# Recognizing a Helical Surface of a Sigma-70 Factor

A site that mixes hydrophobic and charged side chains poses a double problem: a binder must shield the former from water while leaving the latter solvated or paired. Here that site is a largely helical surface of the DNA-directed RNA polymerase sigma-70 factor from Micromonosporaceae, and the binder is a 79-residue miniprotein. All structures and binding effects described are computed; none has been measured.

Target sequence: MPDQTFDEFVHAALPALSRYAYALTGERAAADDLIQDTLVKVAGAWRRVHRDGSPLAYARTTMLNTYLSAWRIRRRRPVSVPMEVDWPSPDAYGPVDVRDQLRRALDALPRAQRAVLVLGFLDDLSDEEIAAMLDRRPATVRSLRHRGLAALRRQLDSDQVEGGPYARR

Starting binder: SLFERLVELMRQGRPEAAERLIREHIHDSAEAYIYMGRALFAFEDAERAGDPEIARAADQLLQMLRRIYEEYREEEARQ

The binder meets the target with its third and fourth helices. Each mutant is made from, and compared with, the running best, initially the starting binder.

## 1. Arg38→Lys

With Arg38→Lys in the binder's third helix, predicted binding is improved. Arginine rests against target Phe121. Lysine keeps that contact and adds a hydrogen bond to the Phe121 backbone and a salt bridge to target Asp124, suggesting that the shorter side chain positions its charge better. The change is carried forward.

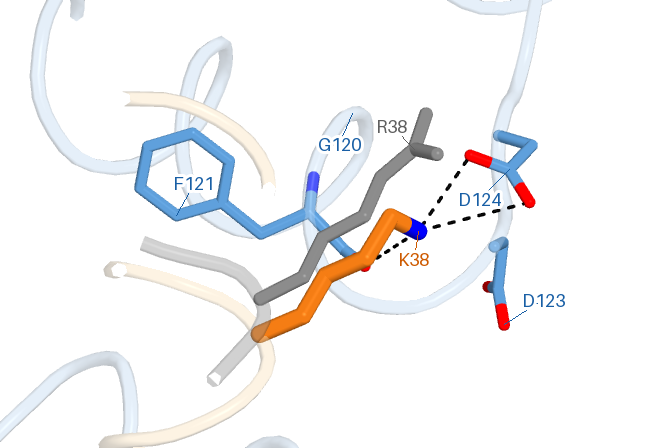
Arg38→Lys is shown with the old side chain gray, the new one orange, and target residues, including Phe121 and Asp124, blue. These views use one predicted model apiece and draw its polar contacts as dashes; the text follows the consensus of the predictions, so the two can differ.

## 2. Arg48→Ile and Asp59→Trp

Combining Arg48→Ile in helix 3 with Asp59→Trp in helix 4 greatly reduces predicted binding. In the running best, Arg48 lies against target Tyr22 and Asp59 pairs with target Arg99. The mutant cannot be placed reliably on the target. Losing that charge pair is a plausible cost, but either change could be responsible.

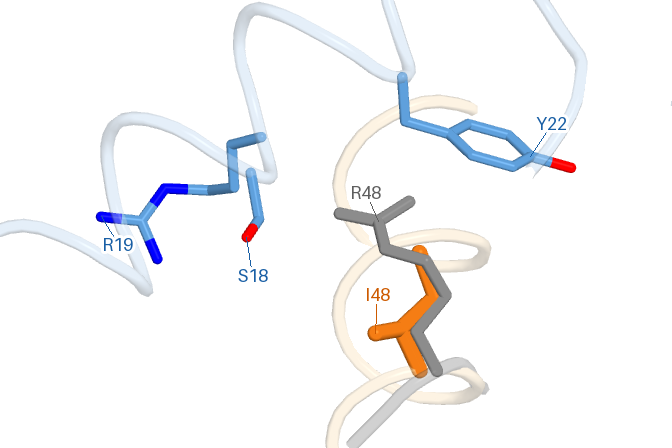
Arg48→Ile is overlaid on the earlier pose, beside target Ser18, Arg19 and Tyr22.

## 3. Phe41→Tyr and Ala77→Gly

The mutant carrying Phe41→Tyr in helix 3 and Ala77→Gly in helix 4 is much less likely to bind, by the model. Phe41 sits among target Ala23, Leu106, Val118, Phe121 and Leu122. Tyrosine hydrogen-bonds to the Ala23 backbone but loses Leu106 and Val118, as though its hydroxyl prevents full seating in this hydrophobic pocket. Position 77 makes no lasting contact either way, although glycine could weaken its helix.

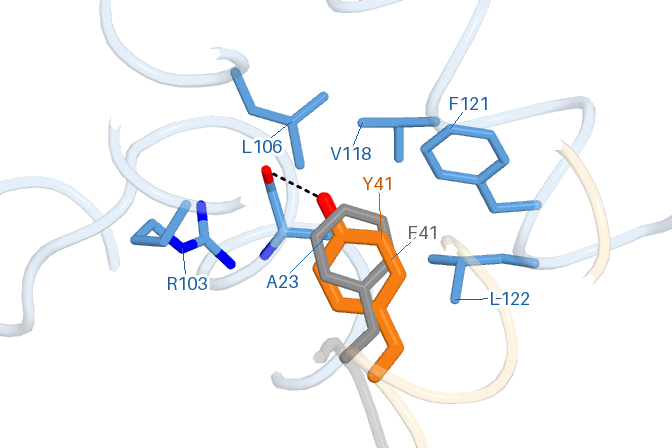
Phe41→Tyr appears among target Ala23, Leu106, Val118, Phe121 and Leu122.

## 4. Ile34→Tyr and Met36→Ile

Ile34→Tyr and Met36→Ile, both in helix 3, together reduce predicted binding sharply. Tyrosine keeps isoleucine's contact with target Phe121 and adds Leu149 and a hydrogen bond to the Gly120 backbone. Met36 grazes target Val98, Leu102 and Leu156, whereas Ile36 grazes only Leu102. Binder Asp59 and Leu62 also lose their packing against target Arg99, so local gains may come at the expense of the wider fit.

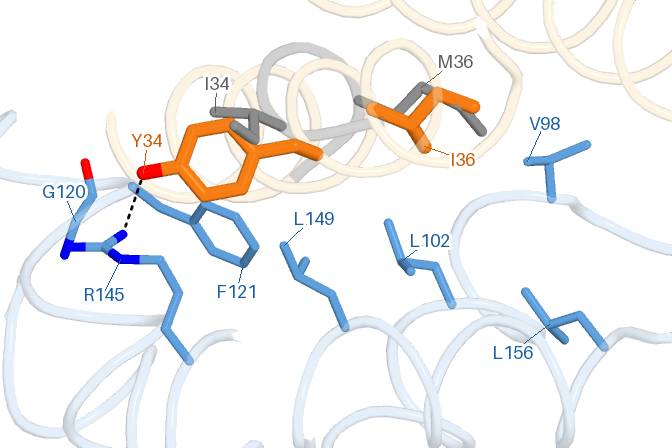
Ile34→Tyr and Met36→Ile are drawn with target Leu102, Gly120, Phe121 and Leu149.

## 5. Ala30→Glu and Tyr69→Arg

After Ala30→Glu in helix 3 and Tyr69→Arg in helix 4, predicted binding is improved. Glu30 forms a salt bridge with target Arg153, which alanine scarcely reaches. Arg69 trades tyrosine's contact with target Leu156 and hydrogen bond to Asp157 for a salt bridge with Asp157. Charge matching probably helps, though the two contributions cannot be separated. Both changes are kept.

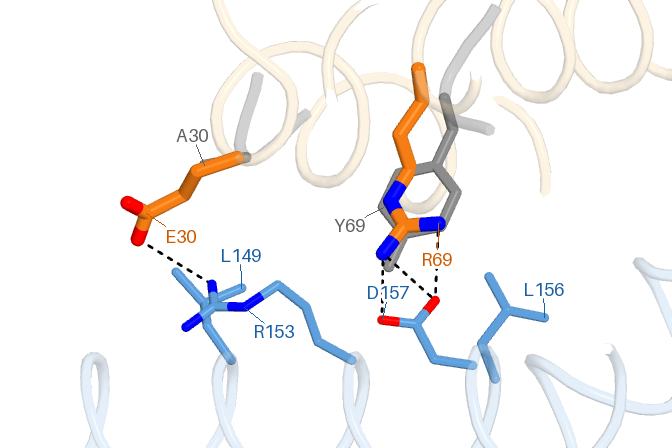
Ala30→Glu and Tyr69→Arg are shown near target Arg153, Leu156 and Asp157.

## 6. Lys38→Val and Arg73→His

Lys38→Val, paired with Arg73→His in helix 4, gives a mutant far less likely to bind, by the model. Valine still touches target Phe121 but cannot supply lysine's backbone hydrogen bond or its bridge to target Asp124. Histidine only brushes target Arg153 and Asp157, giving up arginine's bridge to the latter. Removing charged partners from both aspartates is the likely cost.

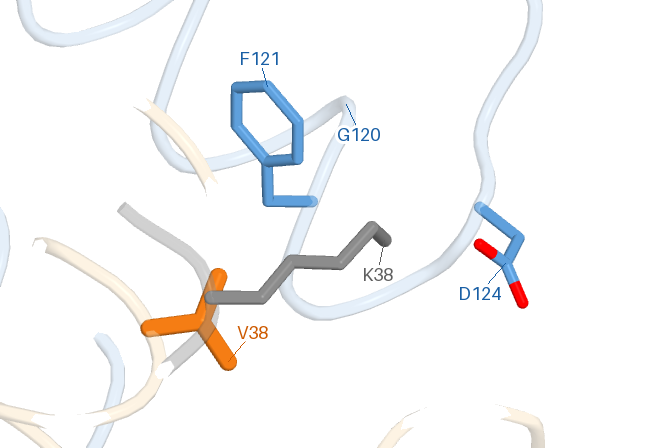
Lys38→Val is seen beside target Gly120, Phe121 and Asp124.

## 7. Glu44→Gln and Arg48→Gln

With Glu44→Gln and Arg48→Gln in helix 3, predicted binding is strongly reduced. The salt bridge from Glu44 to target Arg103 becomes a hydrogen bond, and binder Leu40 loses contact with that arginine. Both glutamines touch target Tyr22, as Arg48 does. Neutral amides seem poor substitutes for one or both charges.

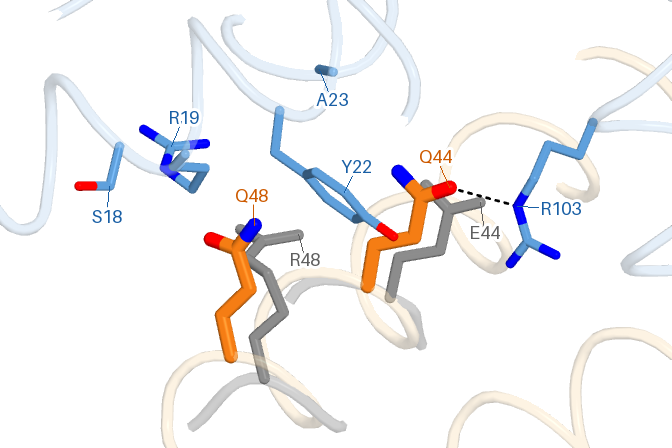
Glu44→Gln and Arg48→Gln appear with target Arg19, Tyr22 and Arg103.

## 8. Leu40→Tyr and Glu70→Gln

Leu40→Tyr in helix 3 and Glu70→Gln in helix 4 make the design more likely to bind, by the model. Tyrosine retains leucine's contacts with target Arg99, Leu102 and Arg103 and extends to Leu106, while position 70 loses a faint contact with target Gln160. Binder Leu62 gains target Leu102 as binder Tyr33 releases Leu102 and Leu152. The broader ring plausibly covers this patch better, although its effect is not isolated. This mutant becomes the running best.

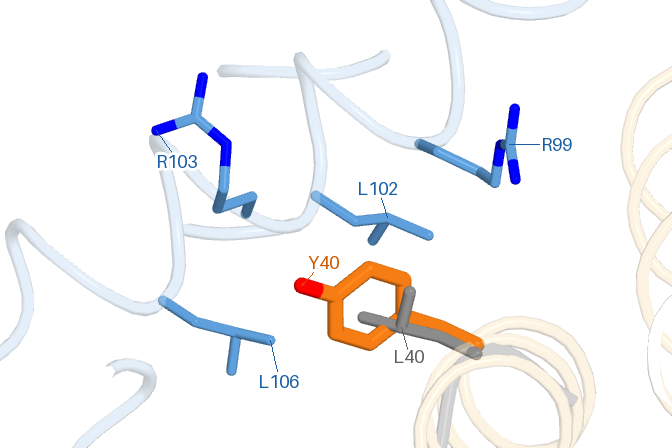
Leu40→Tyr is drawn against target Arg99, Leu102, Arg103 and Leu106.

## 9. Glu30→Asp and Phe41→Ile

When Glu30→Asp accompanies Phe41→Ile, predicted binding is greatly reduced. Asp30 bridges to target Arg153, which Glu30 only skims in the running best. Ile41, however, keeps just target Phe121 and Leu122, losing Ala23, Leu106 and Val118. The smaller, branched side chain probably leaves the pocket underfilled.

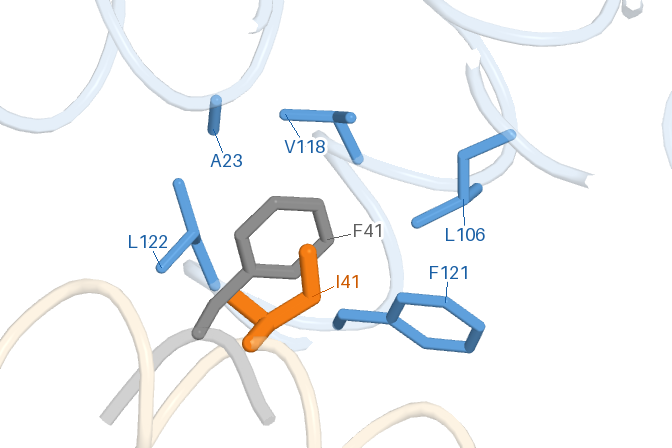
Phe41→Ile is shown among target Ala23, Leu106, Val118, Phe121 and Leu122.

## 10. Leu62→Arg

The single change Leu62→Arg in helix 4 sharply reduces predicted binding. Leucine nestles against target Val98, Arg99 and Leu102, and the mutant has no dependable bound arrangement. A long cation presumably suits neither the hydrophobic residues nor the neighboring positive charge.

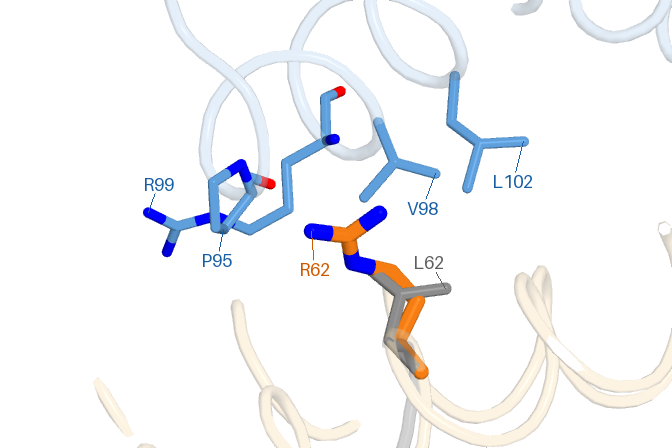
Leu62→Arg is superimposed on the earlier pose, near target Val98, Arg99 and Leu102.

## 11. Tyr40→Arg and Arg69→Lys

A mutant with Tyr40→Arg and Arg69→Lys is much less likely to bind, by the model. Its placement is uncertain, so whether lysine preserves the bridge to target Asp157 is unknown. Tyr40 lies against target Arg99 and Arg103, where another arginine could be repelled, but that explanation remains an inference.

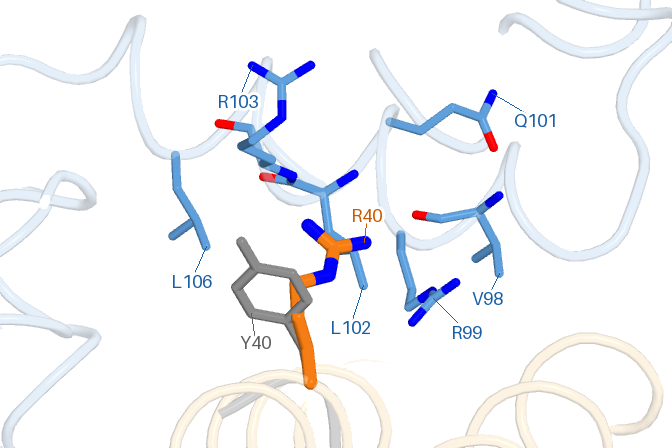
Tyr40→Arg is laid onto the earlier pose, with target Arg99, Leu102, Arg103 and Leu106.

## 12. Phe41→Lys and Gln70→His

Following Phe41→Lys and Gln70→His, predicted binding is heavily reduced. No reliable complex emerges. Gln70 has no persistent target partner, whereas Phe41 fills the pocket around target Leu106 and Val118, so replacing the ring with a charge is the likelier cause.

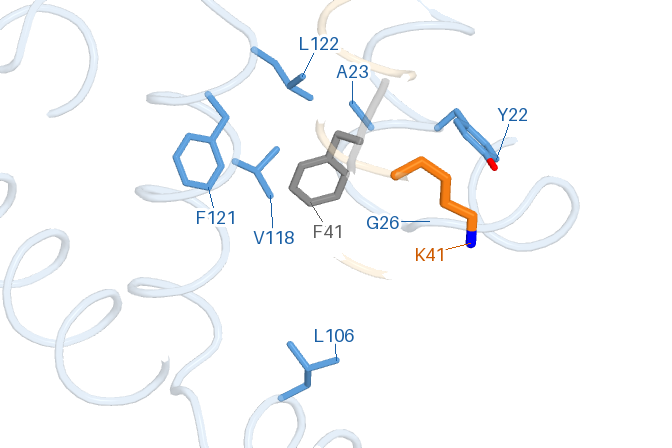
Phe41→Lys appears with target Ala23, Leu106, Val118 and Phe121.

## 13. Ile34→Glu

Ile34→Glu leaves predicted binding essentially unchanged. Position 34 exchanges contact with target Phe121 for Leu149, and the hydrogen bond from binder Lys38 moves from the backbone of target Phe121 to that of Gly120. These trades appear to balance, and the running best retains isoleucine.

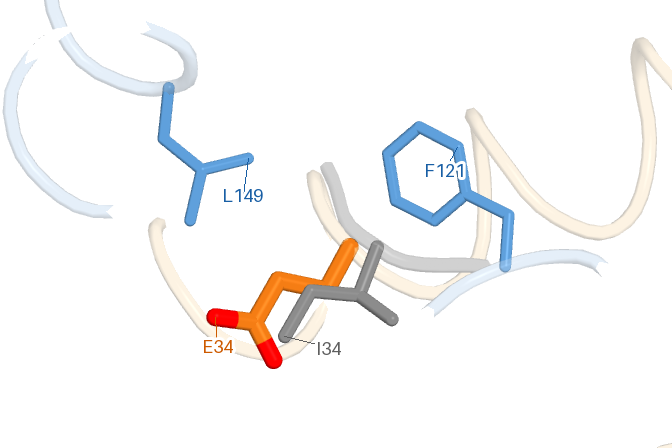
Ile34→Glu is shown beside target Phe121 and Leu149.

## 14. Ala77→Arg

With Ala77→Arg, near the binder's C terminus, predicted binding is about the same. Neither side chain holds a steady contact with the target, which probably explains the tolerance. The change is not retained.

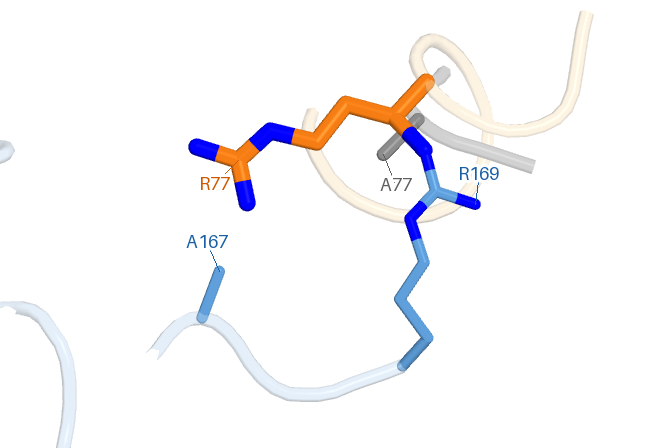
Ala77→Arg is drawn with target Ala167 and Arg169.

## 15. Arg48→Phe

Arg48→Phe alone greatly reduces predicted binding. The ring keeps arginine's contact with target Tyr22 and adds Ser18 and Arg28. Elsewhere, binder Tyr33 gains target Leu149, but binder Lys38 loses its hold on target Phe121, and binder Arg69 approaches the like-charged target Arg153. The local contacts do not explain the result; the lost charge or these distant shifts may.

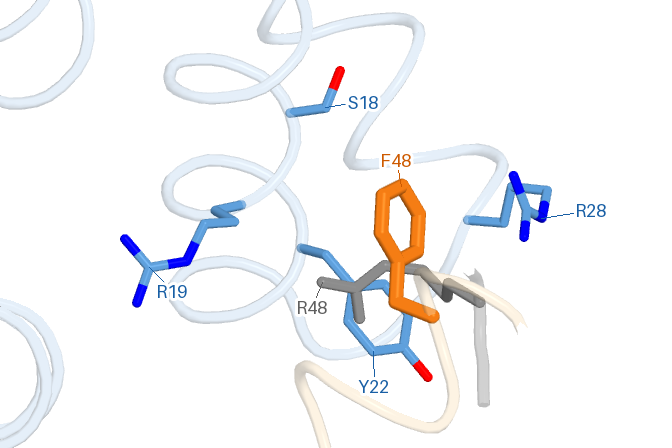
Arg48→Phe is seen near target Ser18, Arg19, Tyr22 and Arg28.

## 16. Ile34→Glu and Gly37→Ile

Together, Ile34→Glu and Gly37→Ile in helix 3 improve predicted binding. Glycine hardly reaches target Phe121, whereas Ile37 lies against both Phe121 and Leu152; position 34 stays on Phe121. The binder shifts, its Tyr33 gaining target Leu149, its Arg48 gaining Ser18 and its Phe41 losing Leu122. Since Ile34→Glu alone makes little difference, the gain points to Ile37, probably filling space that glycine leaves empty. Both changes are carried forward.

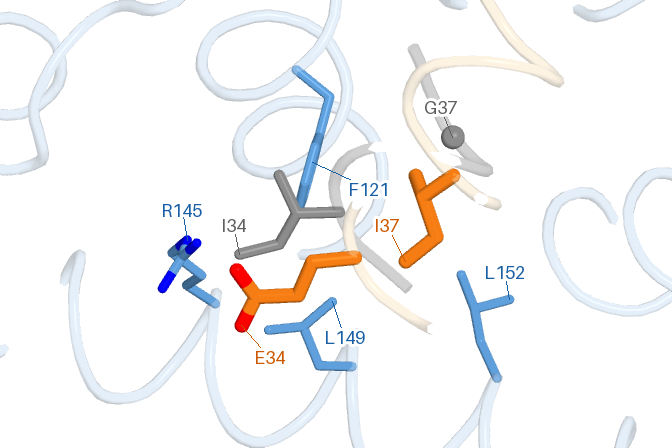
Ile34→Glu and Gly37→Ile appear with target Phe121, Arg145, Leu149 and Leu152.

## 17. Ile37→Leu and Tyr40→Glu

Ile37→Leu with Tyr40→Glu leaves the mutant far less likely to bind, by the model. Leucine preserves the contacts with target Phe121 and Leu152. Glutamate keeps only target Leu102, losing Arg99, Arg103 and Leu106 and bridging to neither arginine. Lost coverage at position 40 is therefore the more plausible cause.

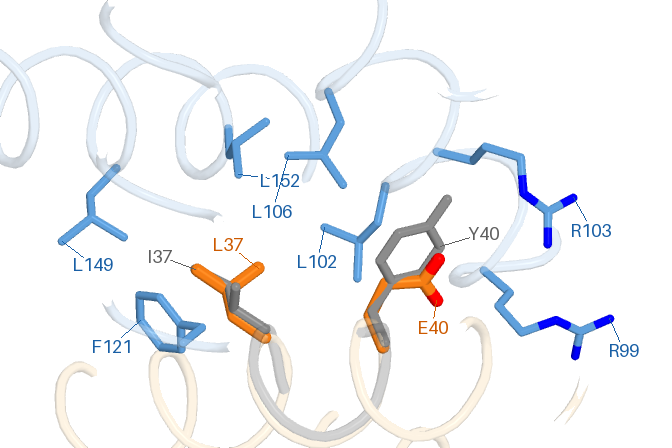
Ile37→Leu and Tyr40→Glu are shown with target Arg99, Leu102, Arg103, Phe121 and Leu152.

## What this target asks of a binder

The best design overall is mutant 16, with predicted binding greatly improved over the start and a confidently modelled interface. It carries Ala30→Glu, Ile34→Glu, Gly37→Ile, Arg38→Lys, Leu40→Tyr, Tyr69→Arg and Glu70→Gln.

Final binder: SLFERLVELMRQGRPEAAERLIREHIHDSEEAYEYMIKAYFAFEDAERAGDPEIARAADQLLQMLRRIRQEYREEEARQ

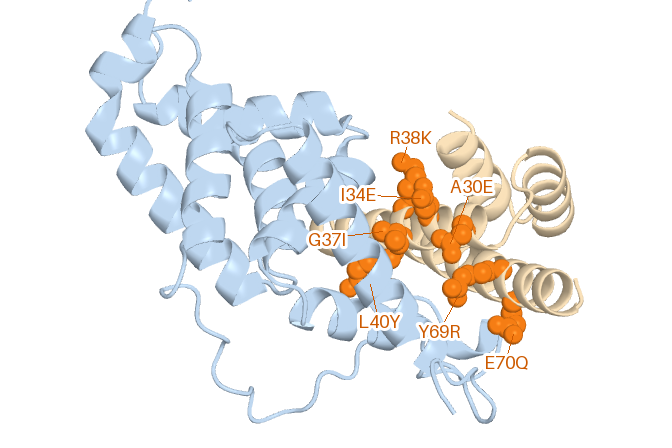
The final complex shows the target in pale blue and the binder in pale orange, with side chains that differ from the start as orange spheres.

The predictions favor a hydrophobic center on the binder: Phe41 in the pocket of target Ala23, Leu106, Val118 and Phe121; Ile37 against target Phe121 and Leu152; and Tyr40 and Leu62 over target Arg99 and Leu102. Binder Tyr33, never varied, extends this surface across target Leu149, Leu152 and Leu156.

Around that center they favor complementary charges. Binder Lys38 pairs with target Asp124, and binder Arg69 and Arg73 with target Asp157. Binder Glu30, Asp45 and Asp59 meet target Arg153, Arg19 and Arg99, respectively, while binder Glu44 and Arg48 lie against target Tyr22. Positions 34 and 77 tolerate glutamate and arginine, respectively.

The predictions disfavor arginine at 62 and phenylalanine at 48. Less certainly, because the changes come in pairs, they also disfavor replacing Phe41, placing either charge at 40, and removing the peripheral salt bridges.